The starting design was a nanobody that sat against the helices and neighboring loops of a UPF0033 domain-containing protein, meeting it mainly through CDR2 and CDR3.

Target sequence: MAEQKVDVKGETCPVPLVEARKALRKAAPGDIVEIEGTHPASKKEIPMAVEALGLELVDIQEKNGVWTIKIRK

Starting nanobody: QVQLQESGGGLVQPGGSLRLSCAASGSISGIVVMGWYRQAPGKQREPVAISHASGSADYAEPVKGRFTISRDNAQNKVYLQMNSLKPEDTAVYYCWLYDILRDEESWGQGTQVTVSS

A model of the two together, with the target as the first chain:
Amino acid sequence: MAEQKVDVKGETCPVPLVEARKALRKAAPGDIVEIEGTHPASKKEIPMAVEALGLELVDIQEKNGVWTIKIRK
Amino acid sequence: QVQLQESGGGLVQPGGSLRLSCAASGSISGIVVMGWYRQAPGKQREPVAISHASGSADYAEPVKGRFTISRDNAQNKVYLQMNSLKPEDTAVYYCWLYDILRDEESWGQGTQVTVSS
């Protein structure tokens, strides 16, 4: 099981979503992709993409305006 | 494949208003992000307003309070209401769509907006 980290803090649409999709495209089945960002709309939109793709949303957290989303491919 | 067609651009005086329309056709999934970018002469293309799949909208700081994005999901159209236009809003405005399920980005041909006395 491999794990990738994607830092999109300070980025706004469409960068967080595009970078998340890039990482998920490169990941092997069973890999973990962790995305860290600050854009509120992307915090909502990335989980929608995860669900629509049939992937597992492992964890979603936020502290001090920085959110982290962990996805299993 | 999605095709985007903009309309509604033109010449307007400072303080005026324009409404841009963009029609999307082709194979579109049920989950898309749509919006507007612009490119002024000698500058990079920049986002103006984004209508997220969640229903929320984001605006670039220079246009907040003056521009409003909306969309008609039944007709696959997105609109940009541009009020209190300034000369610095002069640019080619591009419709943009990102199909989340297909991981596909589409661009329109652009419509010119000129704000001048």
């Amino acid at each position: 099981m491999a794990e990738q980290k994607v830092d999109v803090k300070g980025e706004t649409c469409p960068v967080p979503l595009v970078e998340a999709r890039k990482a998920l495209r490169k990941a092997a089945p069973g890999d973990i992709v962790e995305i860290e960002g600050t854009h509120p709309a992307s915090k909502k939109e990335i989980p929608m993409a995860v669900e629509a793709l049939g992937l597992e949303l492992v964890d979603i957290q936020e502290k001090n305006g920085v959110w982290t989303i962990k996805i299993r491919k | 494949q999605v095709q985007l067609q903009e309309s509604g651009g033109g010449l307007v005086q400072p303080g005026g208003s324009l409404r841009l329309s963009c029609a999307a056709s082709g194979s579109i999934s049920g989950i898309v992000v749509m919006g507007w970018y612009r490119q002024a002469p000698g500058k990079q293309r920049e986002p103006v307003a984004i209508s997220h799949a969640s229903g929320s909208a984001d605006y670039a700081e220079p246009v907040k309070g003056r521009f409003t994005i909306s969309r008609d999901n039944a007709q696959n159209k997105v609109y940009l209401q541009m009020n209190s236009l300034k000369p610095e809003d002069t640019a080619v405005y591009y419709c943009w769509l990102y199909d989340i399920l297909r991981d596909e980005e589409s661009w329109g041909q652009g419509t010119q907006v000129t704000v001048s006395s």

Residues are numbered sequentially along each chain, not by an antibody scheme. In CDR2, binder I50 and H52 lay against target C13, and H52 also touched target A41. Binder H52 and the A53 backbone hydrogen-bonded to target E45, and binder D58 to target H39.

In CDR3, W96 rested on target P14, Y98 on target L17, I100 on target L17 and A49, and L101 on target A52. The I100 backbone hydrogen-bonded to target R21, while binder D103 lay against that arginine and formed a salt bridge with target R25. All structures and binding changes here were computed, not measured, with a structure prediction model scoring each variant's interface.

The first mutant, I31->L in CDR1, increased predicted affinity. Isoleucine had only grazed target A52, whereas leucine settled against target M48 and A49. Leucine branches farther from the backbone, which probably suited this nonpolar patch better. This mutant became the current lead.

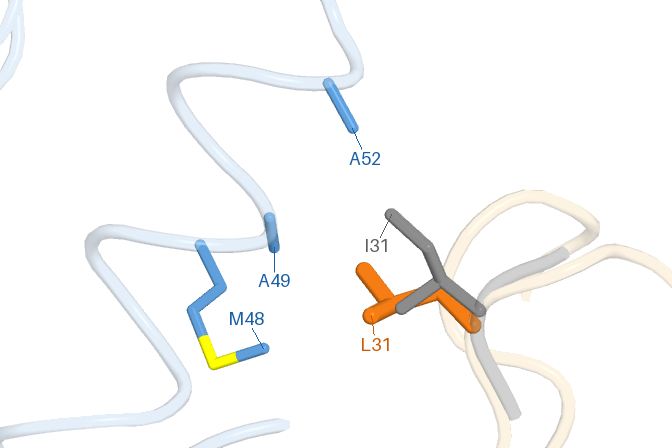
I31->L beside target M48, A49 and A52, with the old side chain in gray, the new one in orange and the target's residues in blue. Throughout, dashed lines are the polar contacts of just the one model drawn; the discussion ignores those that don't recur across predictions.

Adding D58->E in CDR2 sent computed binding up sharply. Glutamate kept the hydrogen bond to target H39 and also packed against that histidine, although binder I100 lost touch with target A49. The extra methylene may have let the acid reach its partner more comfortably. The current lead now carried I31->L/D58->E.

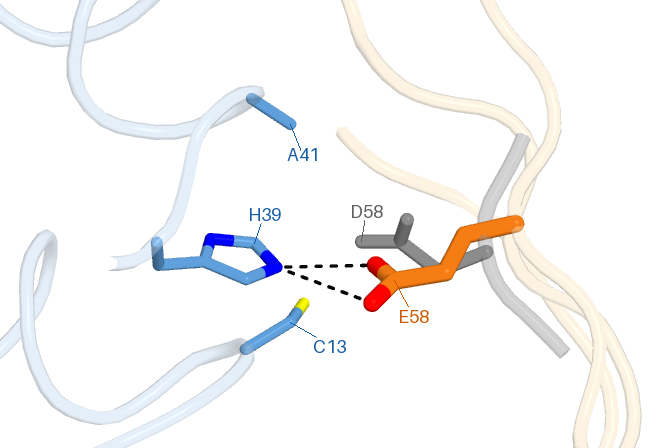
D58->E with target C13, H39 and A41.

With L101->Y in CDR3, predicted affinity was essentially unchanged, so leucine was kept. Both residues lay against target A52 and L53 and made a backbone hydrogen bond to target R21. An aromatic ring could apparently cover this nonpolar spot about as well as leucine.

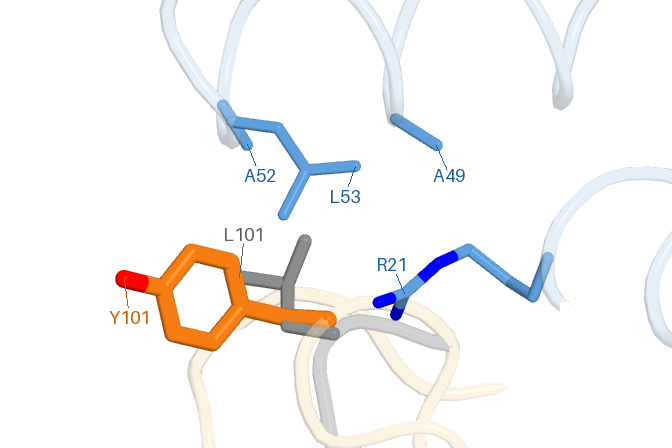
L101->Y near target R21, A49, A52 and L53.

The CDR3 substitution Y98->F was inferior to the current lead by the score. Phenylalanine met target L17 and V18 just as tyrosine had. The hydroxyl seemed to contribute something, but the contacts did not reveal what.

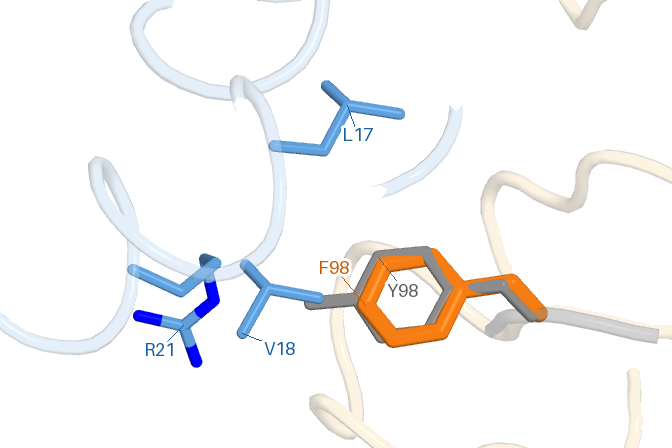
Y98->F alongside target L17, V18 and R21.

Computed binding fell steeply with D103->Y. Tyrosine lay against target R21 and R25 but could not replace the salt bridge to R25, and binder I100 and L101 both lost their backbone hydrogen bonds to R21. Beyond removing a charge, the bulky ring probably disturbed the neighboring stretch of CDR3.

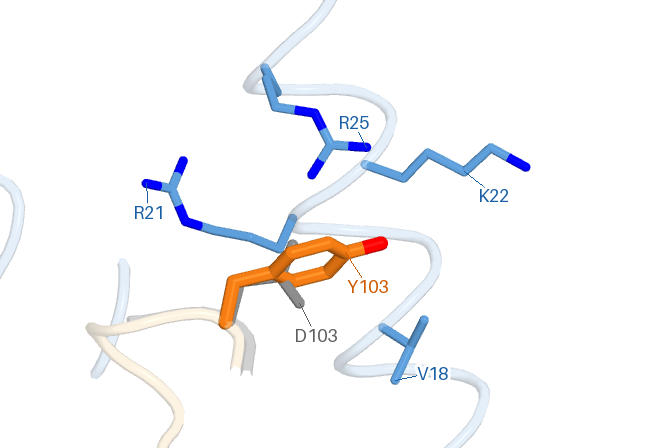
D103->Y with target V18, R21, K22 and R25.

The A57->T mutant scored about level with the current lead and was not carried forward. Neither alanine nor threonine at this CDR2 position made a lasting contact with the target, which likely explained the indifference.

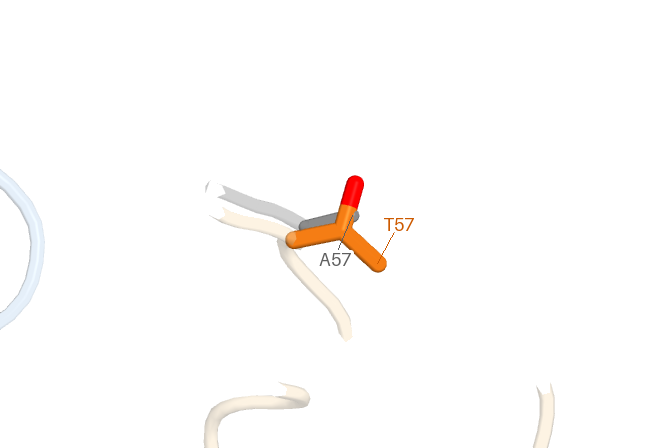
A57->T, with no target residue close enough to draw.

I100->G caused a large decrease in predicted affinity. The backbone hydrogen bond to target R21 survived, but glycine had no side chain to set against target L17. The loss of nonpolar packing, perhaps together with a floppier CDR3, was the likely cost.

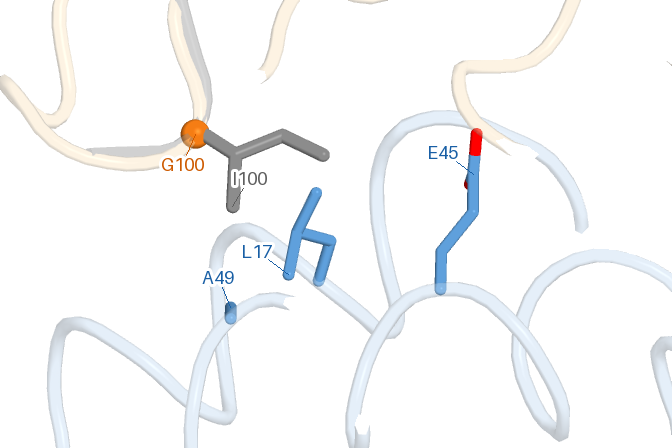
I100->G near target L17, E45 and A49.

At the same position, I100->R was far inferior by the score. Isoleucine had engaged target L17 and R21, but the arginine mutant could not be placed reliably on the target, leaving no new contacts to interpret. A long, charged side chain may simply have been a poor partner for L17.

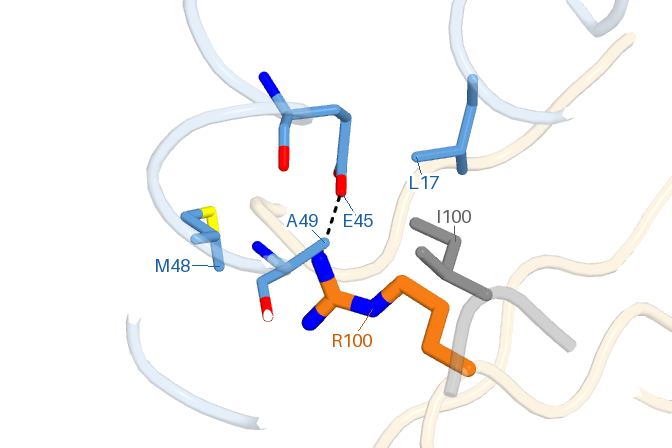
I100->R shown with target L17, E45, M48 and A49.

With V32->T in CDR1, computed binding held roughly steady, and the current lead stayed as it was. Neither valine nor the similarly shaped threonine touched the target consistently, so the added hydroxyl presumably had little to act on.

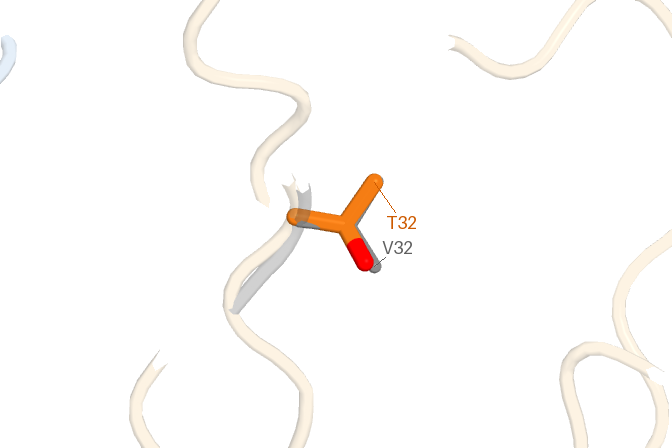
V32->T, with no target residue near enough to appear.

In CDR2, H52->N decreased predicted affinity. Histidine had contacted target C13, A41 and E45, with a hydrogen bond to E45; asparagine kept only the packing against E45. Binder I50 and S54 picked up contacts, but binder L31 came away from target M48 and A49, and binder A53 no longer packed against E45. The smaller amide apparently could not reproduce the ring's combination of fit and hydrogen bonding.

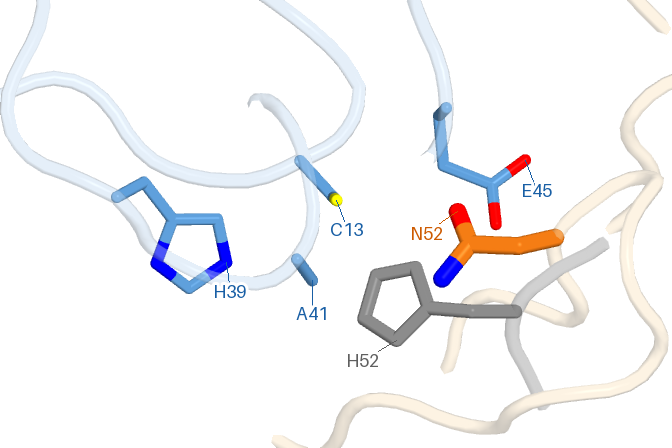
H52->N among target C13, H39, A41 and E45.

L101->D drove computed binding far down. The backbone still bonded to target R21, but the contacts with target A52 and L53 disappeared. Elsewhere, binder S54 left target K44, and target A49 touched binder I100 instead of L31. Since tyrosine had been tolerated here, the position seemed to need a sizable nonpolar surface, which a short acid lacks.

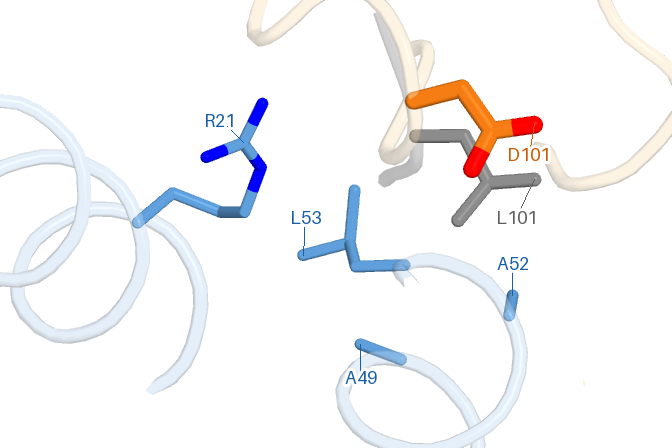
L101->D with target R21, A49, A52 and L53.

The D103->G mutant was inferior by the score. Glycine gave up the salt bridge to target R25 and only brushed that residue and target R21. New contacts from binder I100 and L101, to target E45 and A49 respectively, did not compensate. Along with the tyrosine result, this suggested that a negative charge beside the two arginines was valuable.

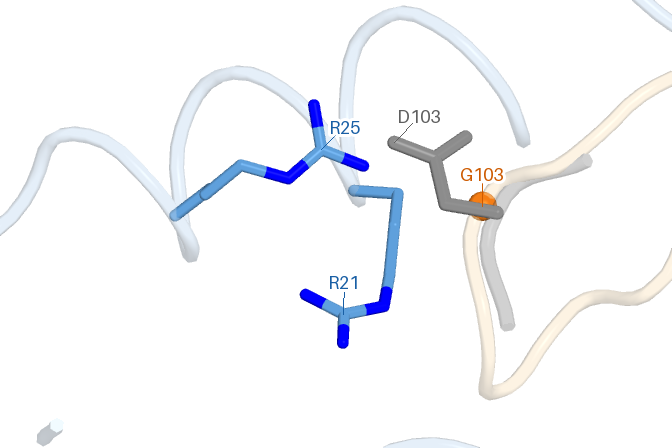
D103->G beside target R21 and R25.

With W96->I in CDR3, predicted affinity decreased greatly. Tryptophan had covered target C13 and P14, while isoleucine found no stable contact at all. Reaching this target loop probably depended on the size of the indole ring.

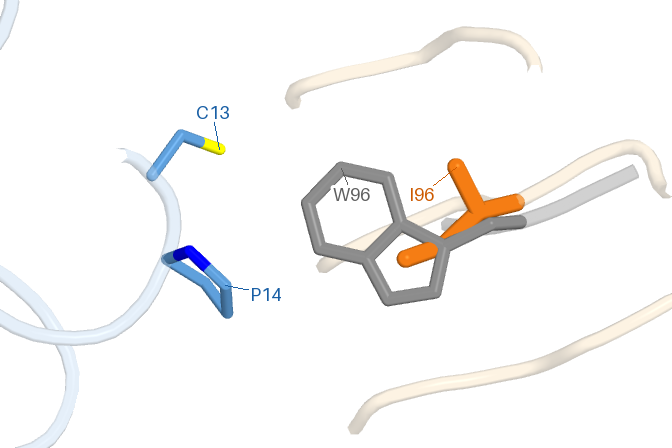
W96->I near target C13 and P14.

Y98->I lowered computed binding by a wide margin. Where tyrosine had rested against target L17 and V18, isoleucine merely skimmed them and target P14, although binder I100 regained target A49. The drop was larger than with phenylalanine, suggesting that the ring's reach mattered in addition to the hydroxyl.

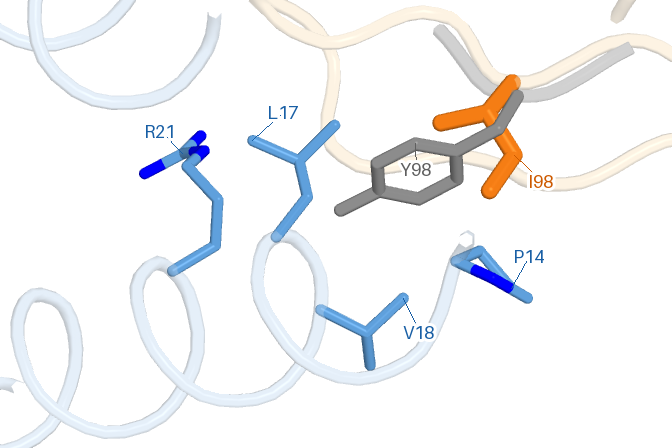
Y98->I alongside target P14, L17, V18 and R21.

The substitution I100->Y proved far inferior to the current lead by the score. Tyrosine retained the contact with target L17 and the backbone bond to target R21, and even added a hydrogen bond to target E45, as did the backbone of binder S54. However, binder Y98 lost L17, and binder L101 lost its bond to R21. The ring may have crowded its CDR3 neighbors, costing more than the new bonds returned.

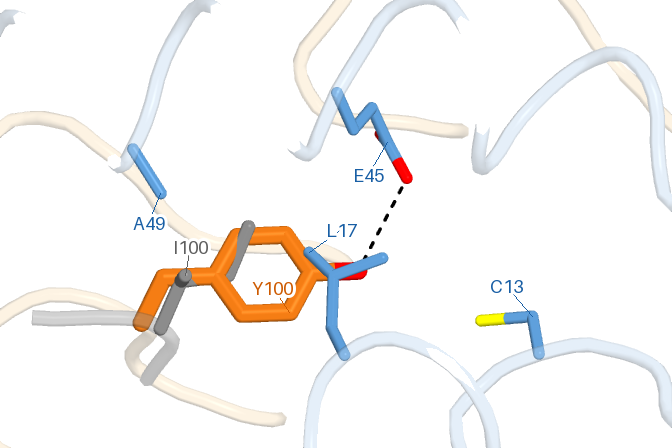
I100->Y with target C13, L17, E45 and A49.

With H52->F, computed binding went down. Phenylalanine touched target C13, L17 and E45, but lost histidine's contact with target A41 and its hydrogen bond to E45. The nanobody shifted on the target: its A53 backbone let go of E45, and its L31 traded target M48 and A49 for target A52. As with asparagine, supplying only part of histidine's chemistry seemed insufficient.

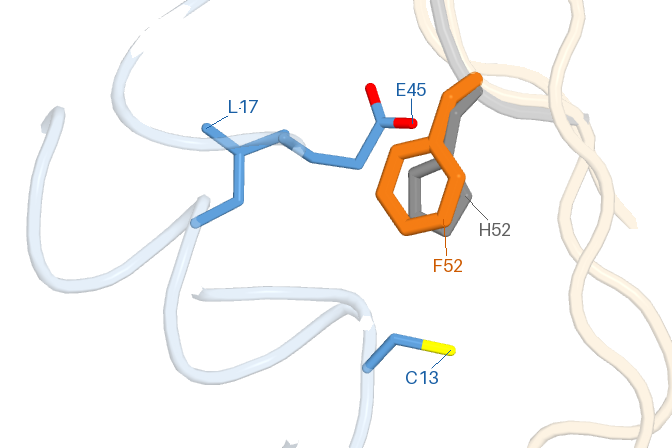
H52->F beside target C13, L17 and E45, with the old binder overlaid on the new pose.

I100->N brought a steep decrease in predicted affinity. Like isoleucine, asparagine touched target L17 and bonded through its backbone to target R21. Elsewhere, target E45 hydrogen-bonded to binder S54 instead of H52, and binder L31 lost target A49. A polar amide was probably a poor substitute against leucine, in keeping with a preference for a medium-sized hydrophobic residue here.

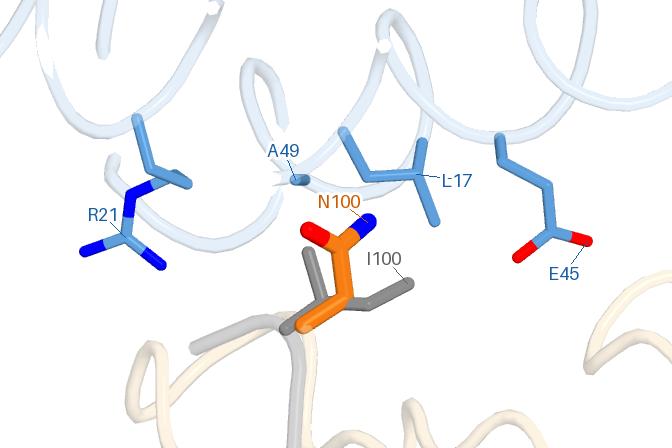
I100->N near target L17, R21, E45 and A49.

In CDR1, V33->H sent computed binding sharply down. Valine had made only glancing contact with target C13, L17 and E45, whereas histidine pressed against the first two and hydrogen-bonded to the third. Binder S54 also gained a bond to E45, but binder H52 lost its own, and binder A53 stopped packing there. The larger side chain may have disrupted a more favorable arrangement around that glutamate.

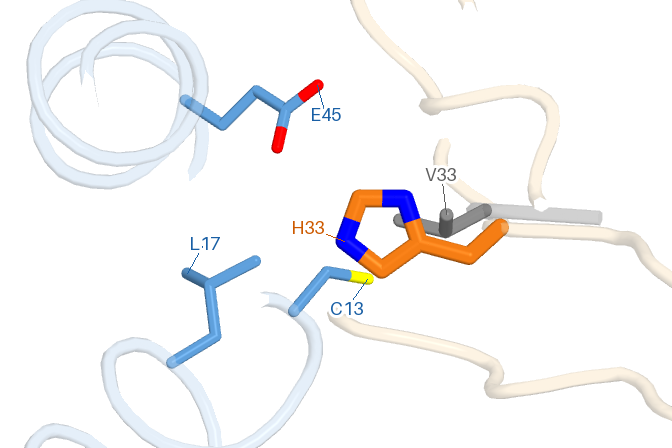
V33->H with target C13, L17 and E45.

The L31->M mutant was inferior by the score. Methionine reached target M48 and A49 as leucine had, and the only contact lost was between binder S54 and target K44. Methionine's greater flexibility might have played a part, but the contacts offered no clear explanation.

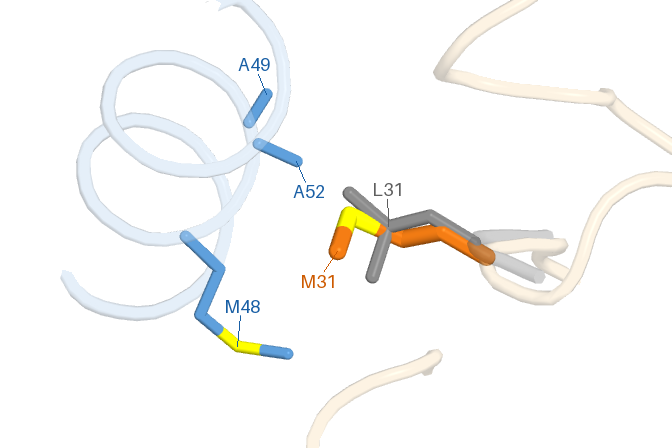
L31->M beside target M48, A49 and A52.

The best design overall was therefore I31->L/D58->E, far superior to the starting nanobody by the score and with a confidently predicted interface.

Final nanobody: QVQLQESGGGLVQPGGSLRLSCAASGSISGLVVMGWYRQAPGKQREPVAISHASGSAEYAEPVKGRFTISRDNAQNKVYLQMNSLKPEDTAVYYCWLYDILRDEESWGQGTQVTVSS

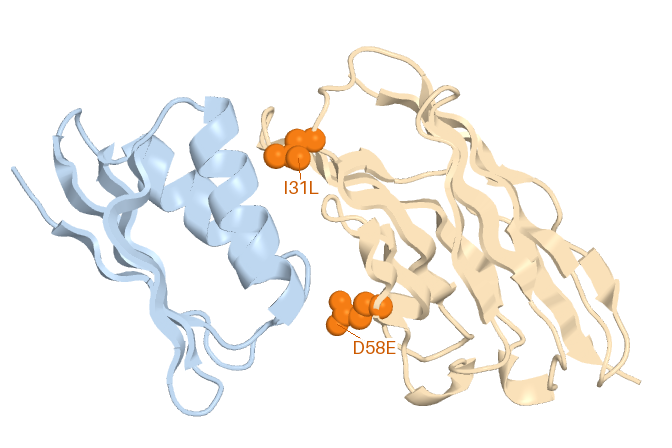
The whole final complex, with the target in pale blue, the binder in pale orange and the side chains changed by I31->L/D58->E as orange spheres.

For this target, the predictions favored nonpolar side chains of the right size and shape: on the binder, leucine at 31 against target M48 and A49, tryptophan at 96 over target C13 and P14, tyrosine at 98 on target L17 and V18, isoleucine at 100 on target L17, and leucine or tyrosine at 101 against target A52 and L53. The preferred polar partners were binder H52 for target E45, the longer acid E58 for target H39, and binder D103 for target R25, with the CDR3 backbone hydrogen-bonding to target R21.

The predictions argued against shrinking the aromatics at binder positions 96 and 98, putting an acid at 101 or removing the one at 103, and enlarging 33 to histidine. Position 100 tolerated none of the tiny, charged, aromatic or polar replacements tried. New hydrogen bonds to target E45 did not help when existing contacts were lost along the way.